Substitutions in a nanobody designed against a YdhG-like protein

The target is a YdhG-like domain-containing protein from Gammaproteobacteria.

Target sequence: MLRGAENSEMLREYYEILVTPEAKHALLYMIGWASTLKGYDCFPSSHGYIKDFRFLREDDCDFAFIPNQKWMLFYFRKPCLRLQKFSREEIFGRIPDVKENANGEFTVRLKSMSDVMRLANYIES

Starting nanobody, numbered sequentially along the chain: QLQLVESGGGLVQAGGSMRLSCAASRNISDLYMGWHRQAPGKQRELVAKILEELTFYADSVKGRFTISRDNTKNTVYLQMNSLKVEDTAVYYCAAEEPFREPFYWGQGTQVTVSS

Modelled complex:
């Protein structure tokens, strides 16, 4: 598995997509946190139009994000919703500004390092 | 499950403008939407794509083409200005759902730029 060099190049592209210092710092914190998150295999991925970053628990993608210009669009994916901790009630109660999408998944715009720190604290709690 | 229908193509003189539309059969707010084109004898190439406010343009069209969307009408647009003969192609609307493949494709609309 060639994750080191290829991942560095892809993550540099994500850094360049983000145009605010706050979102760039948020990305760097996110990557550092994700690399230490127990139980998850985390990596950037590119296919079709989409450049994303995935958090896999075995074969289940519980979370992902897609870089935008001023935020990372973070997803609570369907597999995580099968875990008791990540119900609609808990997500909306713990994370501000969450939206539900047409596929029944939940999204939040992470604009700053503090947004990511709040998210990481919830996921690890 | 998703149908895409392009319209707005036709014949235009070089230097002119044209606007393509792509109507979707369902809500597109969560989708990457895009335009591709294929000239005779060439491979299909990406022209522009959009997710929310994030846009991307091929170098050959930057500054001349603008992609936009109207989520209330489930429609994506491609405004093409300062058209060149080299822009002559069949233009296809495409969509990709995050974390799912494959692309959904429209049937295409012909754009012909005459000198």
């Amino acid at each position: 598995m060639l994750r080191g060099a290829e991942n560095s190049e892809m993550l540099r592209e994500y850094y360049e997509i983000l145009v605010t210092p706050e979102a760039k710092h948020a990305l760097l914190y996110m990557i550092g946190w994700a690399s230490t998150l127990k139980g998850y295999d985390c990596f950037p991925s590119s296919h079709g139009y989409i450049k994303d970053f995935r958090f896999l628990r075995e074969d289940d993608c519980d979370f992902a994000f897609i870089p935008n210009q001023k935020w990372m669009l973070f997803y609570f994916r369907k597999p995580c919703l099968r875990l008791q901790k990540f119900s609609r009630e808990e997500i909306f109660g713990r994370i501000p500004d969450v939206k539900e999408n047409a596929n029944g998944e939940f999204t939040v715009r992470l604009k700053s390092m503090s947004d990511v720190m709040r998210l990481a604290n919830y996921i690890e709690s | 499950q998703l149908q895409l229908v392009e319209s707005g193509g036709g014949l235009v003189q070089a230097g002119g403008s044209m606007r393509l539309s792509c109507a979707a059969s369902r809500n597109i707010s969560d989708l990457y939407m895009g335009w591709h084109r294929q000239a005779p004898g060439k491979q299909r190439e990406l022209v522009a794509k959009i997710l929310e406010e994030l846009t991307f343009y091929a170098d050959s069209v930057k500054g001349r083409f603008t992609i936009s969307r109207d989520n209330t009408k489930n429609t994506v647009y491609l405004q093409m200005n300062s058209l060149k003969v080299e822009d002559t192609a069949v233009y296809y609307c495409a969509a990709e759902e995050p974390f799912r493949e494959p692309f959904y494709w429209g049937q295409g609309t012909q754009v012909t730029v005459s000198s």

All structures and binding effects described here are computed predictions, not measurements.

1. Q: What does p.Lys49Arg do in the binder's CDR2? A: It is predicted to be neutral, so the starting design remains the parent, the best design so far. Both side chains lie against target Tyr49 and hydrogen-bond to its backbone, suggesting that either long, positively charged residue can fill this role.

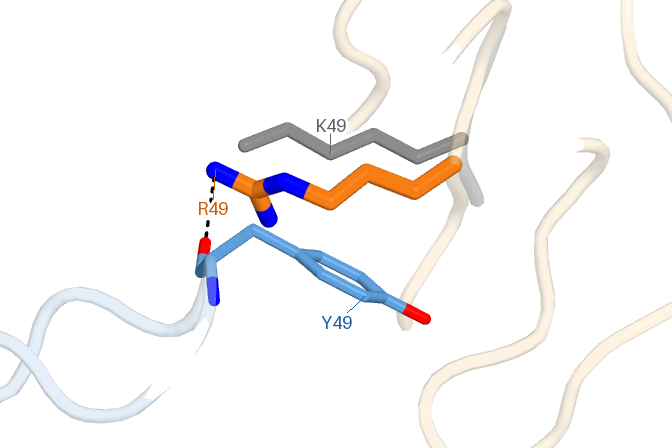
Binder p.Lys49Arg, with the old side chain in gray, the new one in orange and target Tyr49 in blue. Each close-up shows one of several predicted models, with close polar atoms joined by dashes; only those that persist from model to model count as bonds in the text.

2. Q: How does p.Phe56Val in CDR2 fare together with p.Glu96Gln in CDR3? A: Computed binding goes up, and this mutant becomes the parent. Gln96 keeps the contact with target Ile50 and the hydrogen bond to the target's Tyr49 backbone, loses Gly48, and adds a bond to the His47 backbone. An amide can donate hydrogen bonds where a carboxylate cannot, which may explain the gain. Binder position 56 has no lasting target contact either way, but neither substitution is tested alone.

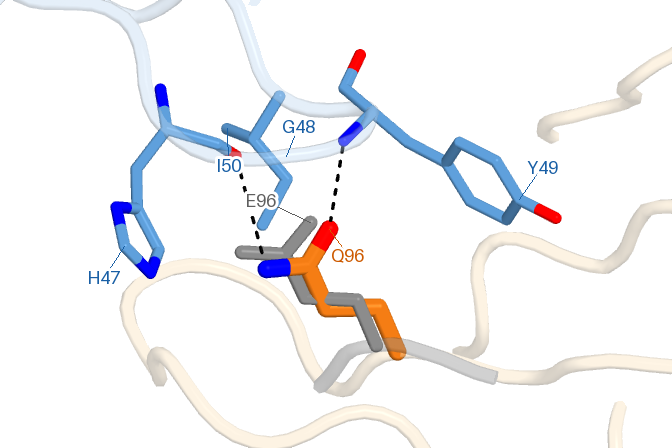
Binder p.Glu96Gln beside target His47, Gly48, Tyr49 and Ile50.

3. Q: What follows from combining p.Leu54Lys, p.Phe99Val and p.Glu101Asp? A: The mutant scores below the parent and is dropped. Binder Leu54 touches target Ile17, Asn68 and Gln69, whereas lysine only grazes Gln69. Val99 retains the phenylalanine's partners, and Asp101 exchanges target His47 for a salt bridge with Arg54. Reduced hydrophobic burial may be the cost, as may binder Arg100 approaching the similarly charged target Arg77.

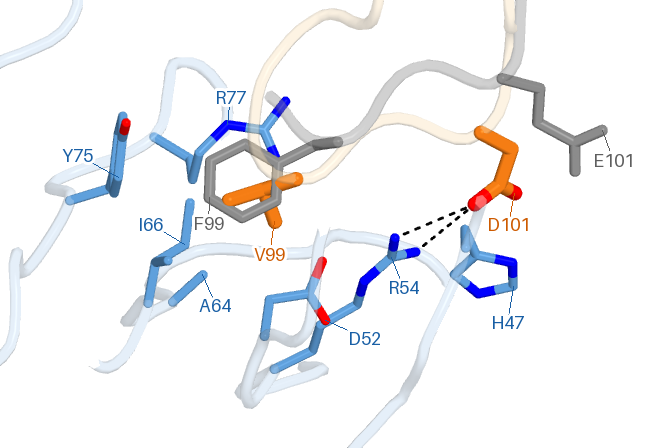
Binder p.Phe99Val and p.Glu101Asp among target His47, Asp52, Arg54, Ile66, Tyr75 and Arg77.

4. Q: What about p.Tyr32Leu, p.Phe99Asn and p.Arg100Lys? A: Together they are expected to hurt greatly, and the parent stays. In the parent, Tyr32 rests on target Tyr49 and Ile50, while Phe99 sits among target Asp52, Ala64, Ile66, Tyr75 and Arg77. A small polar asparagine plausibly suits that site poorly, but the mutant cannot be placed reliably, so its contacts are unknown.

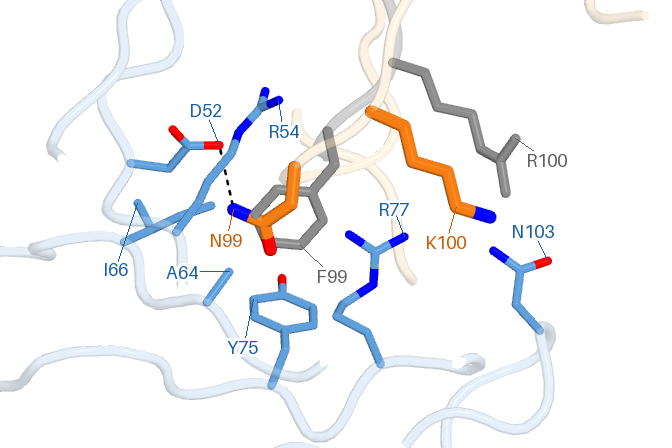
Binder p.Phe99Asn and p.Arg100Lys with target Asp52, Ala64, Ile66, Tyr75 and Arg77.

5. Q: How does p.Gly34Phe in CDR1 compare with the parent? A: Computed binding goes down, so glycine is retained. The new ring reaches target Tyr49, which glycine hardly touches, but binder Tyr32 loses its packing there and Gln96 loses its bond to that residue's backbone. The added bulk seems to displace existing interactions.

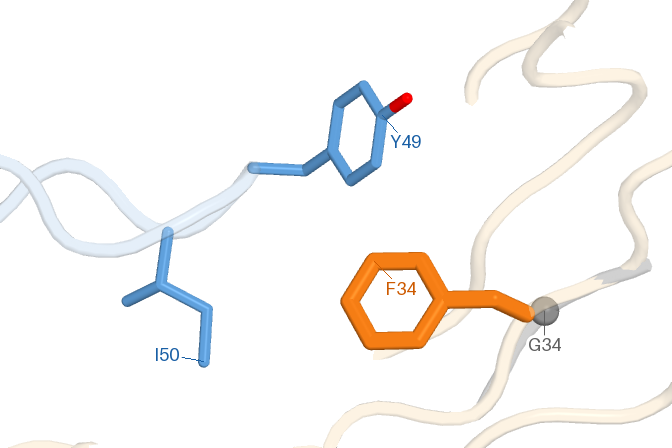
Binder p.Gly34Phe next to target Tyr49 and Ile50.

6. Q: What does adding a hydroxyl through p.Phe103Tyr do? A: It is predicted to be deleterious and is not kept. Binder Phe103 lies against target Gly48 and Tyr49, while tyrosine only brushes them, and binder Gln96 loses its bond to target His47. The hydroxyl may be hard to accommodate against this loop.

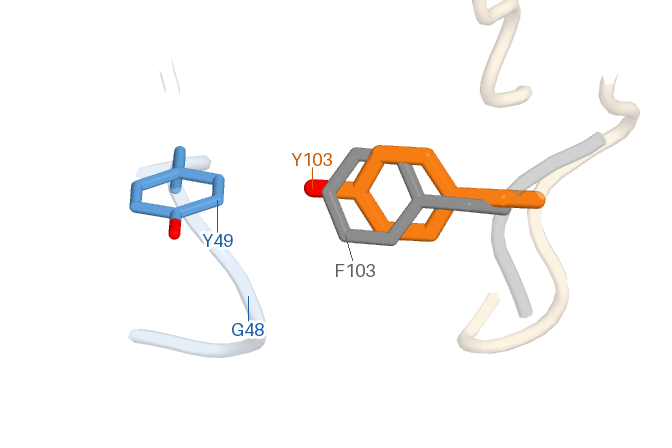
Binder p.Phe103Tyr beside target Gly48 and Tyr49.

7. Q: What happens when p.Asp30Arg accompanies p.Phe99Tyr? A: The mutant scores far below the parent and is discarded. Binder Asp30 normally touches target Asn101 and hydrogen-bonds to the Ala102 backbone, so the pair alters both that site and the one around binder Phe99. No dependable model of the complex emerges to show which matters more.

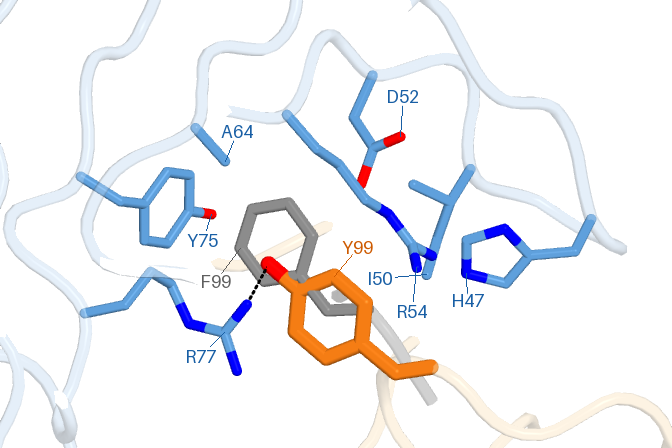
Binder p.Phe99Tyr with target His47, Asp52, Arg54, Ala64, Tyr75 and Arg77.

8. Q: How do p.Glu97Arg, p.Arg100Ser and p.Pro102Glu in CDR3 fare? A: They are expected to help, and all three enter the parent. Before and after, binder positions 97 and 100 only skim the target, and 102 makes no persistent contact. Binder Tyr32 gains target Ile66 as Leu51 loses it, and Asp30 loses its bond to target Ala102. These shifts do not explain the gain or single out a substitution.

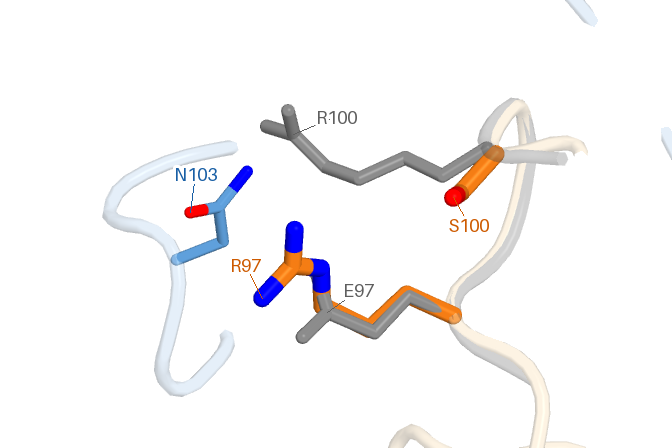
Binder p.Glu97Arg and p.Arg100Ser shown with target Asn103.

9. Q: What is the effect of p.Arg26Gln in CDR1? A: Computed binding is about unchanged, and the parent stands. Arginine only grazes target Ala102 and glutamine has no stable contact, as fits a peripheral position. Binder Asp30 regains its bond to target Ala102 without evident benefit.

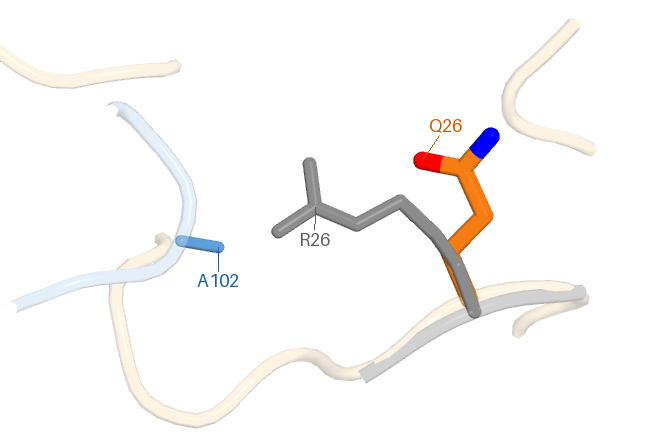
Binder p.Arg26Gln shown with target Ala102.

10. Q: And p.Glu52His in CDR2? A: It scores about level with the parent and is not adopted. Histidine keeps the contact with target Leu73 but gives up glutamate's hydrogen bond to Trp71 and salt bridge to Arg109. Those polar links may contribute little overall, or the returning bond from binder Asp30 to target Ala102 may compensate.

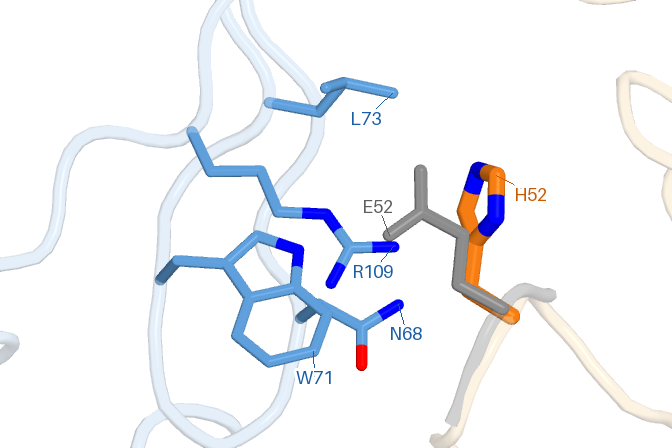
Binder p.Glu52His among target Asn68, Trp71, Leu73 and Arg109.

11. Q: What comes of p.Leu51Asn, p.Glu52Ile and p.Glu53Arg together? A: They are predicted to be deleterious and are left behind. Binder position 51 loses its backbone hydrogen bond to target Asn68. Ile52 loses the links to target Trp71 and Arg109 and scarcely reaches Leu73, while Arg53 still leans on Trp71. A generally looser CDR2 is a plausible cause.

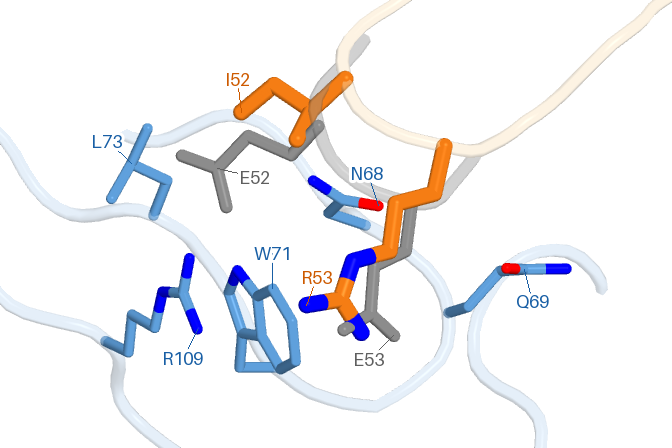
Binder p.Glu52Ile and p.Glu53Arg with target Asn68, Gln69, Trp71, Leu73 and Arg109.

12. Q: How does p.Glu53Arg perform alongside p.Phe99Tyr? A: Computed binding falls sharply, and neither is kept. The parent's Glu53 lies against target Trp71, but the mutant's placement is too uncertain to compare contacts. It shares Tyr99 with mutant 7, which casts suspicion on that residue.

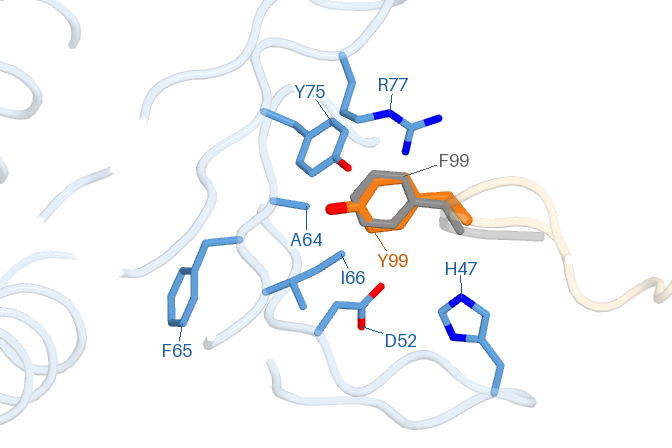
Binder p.Phe99Tyr with target Asp52, Ala64, Phe65, Ile66, Tyr75 and Arg77.

13. Q: What does p.Phe99Tyr do alone? A: It scores far below the parent, so Phe99 stays. Tyrosine still meets target Asp52, Ala64, Tyr75 and Arg77 but loses Ile66. Its hydroxyl probably fits poorly in this partly hydrophobic site and shifts the ring. This substitution could be enough to account for mutants 7 and 12, though their other changes are not thereby shown to be harmless.

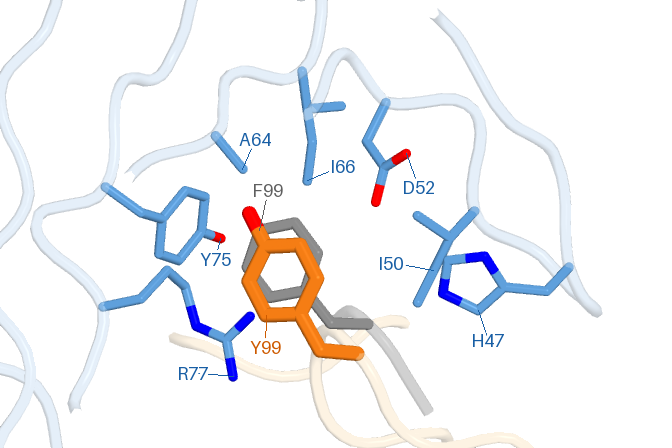
Binder p.Phe99Tyr among target Ile50, Asp52, Ala64, Ile66, Tyr75 and Arg77.

14. Q: What results from p.Tyr32Arg, p.Leu51Val and p.Leu54Thr? A: The combination is expected to hurt and is set aside. Arg32 keeps target Tyr49 and Ile50 and trades Ile66 for a hydrogen bond to Tyr75. Binder positions 51 and 54 both lose their backbone bonds to target Asn68, perhaps because the β-branched replacements alter the loop's shape. The three effects cannot be separated.

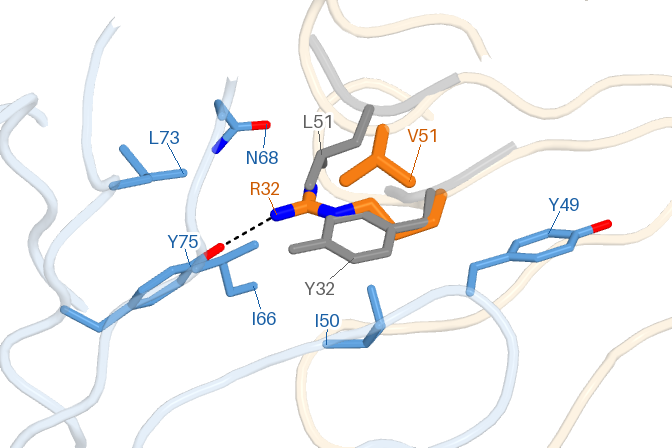
Binder p.Tyr32Arg and p.Leu51Val with target Tyr49, Ile50, Ile66, Asn68 and Tyr75.

15. Q: How does p.Tyr32Ile in CDR1 fare? A: It is predicted to be beneficial and gives the new parent. Tyrosine touches target Tyr49, Ile50 and Ile66, and isoleucine only Ile50. However, binder Lys49 now reaches target Ile50, binder Leu51 regains Ile66, and binder Asp30 bonds to Ala102 again. The smaller hydrophobic residue may let its neighbours settle closer, outweighing losses that include the hydrogen bonds from binder His36 and Gln96 to target Tyr49 and His47, respectively.

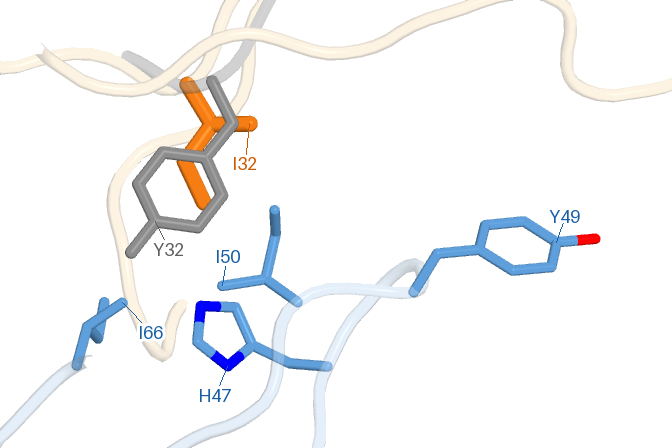
Binder p.Tyr32Ile beside target His47, Tyr49, Ile50 and Ile66.

16. Q: What does p.Leu51Ser do in CDR2? A: Computed binding drops steeply, and leucine is retained. Leu51 nestles against target Ile66 and Leu73, with its backbone bonded to Asn68. Serine also bonds to Asn68 but loses both hydrophobic contacts, the likely reason for the drop. Renewed contacts from binder Ile32 and His36 to target Tyr49 do not make up for it.

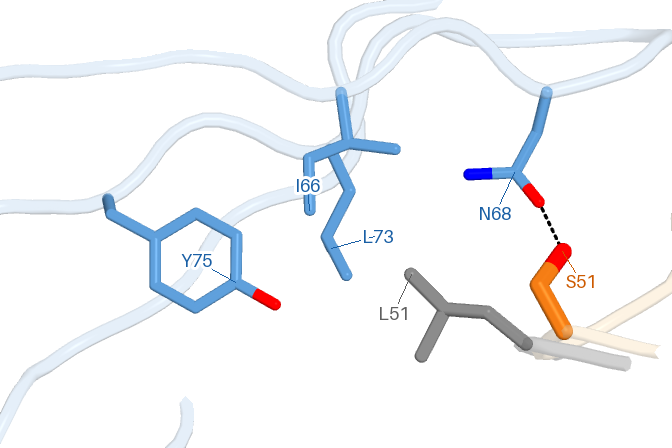
Binder p.Leu51Ser among target Ile66, Asn68, Leu73 and Tyr75.

The best design overall is mutant 15, which scores far above the starting nanobody and has a confidently predicted interface. It carries p.Tyr32Ile, p.Phe56Val, p.Glu96Gln, p.Glu97Arg, p.Arg100Ser and p.Pro102Glu.

Final sequence: QLQLVESGGGLVQAGGSMRLSCAASRNISDLIMGWHRQAPGKQRELVAKILEELTVYADSVKGRFTISRDNTKNTVYLQMNSLKVEDTAVYYCAAQRPFSEEFYWGQGTQVTVSS

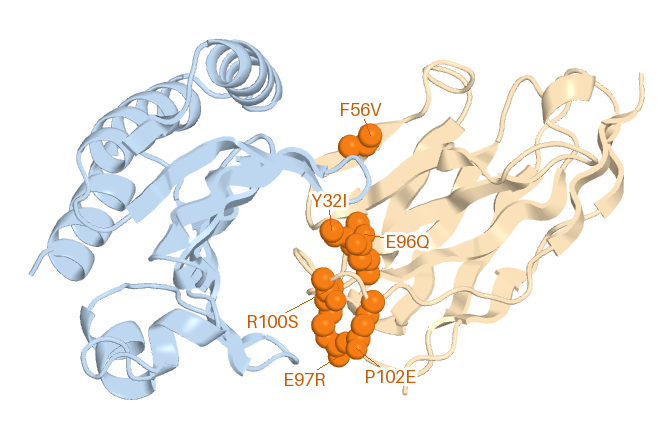
The final complex, with the target in pale blue, the binder in pale orange and side chains that differ from the start as orange spheres.

Against this target, the predictions favor well-fitted hydrophobic side chains at three binder positions. These are phenylalanine at 99, among target Asp52, Ala64, Ile66, Tyr75 and Arg77; leucine at 51, against target Ile66 and Leu73; and isoleucine rather than tyrosine at 32, against target Ile50. Around them, the backbone of binder residues 51, 53 and 54 bonds to target Asn68, and binder Asp30 meets target Asn101 and Ala102.

The predictions also favor Val56 with Gln96, and Arg97 with Ser100 and Glu102, though only as groups. They tolerate arginine at binder position 49, glutamine at 26 and histidine at 52, even at the price of a salt bridge. They argue most strongly against tyrosine at 99 and serine at 51, and also against phenylalanine at 34, tyrosine at 103 and combined changes that loosen CDR2's hold on target Asn68.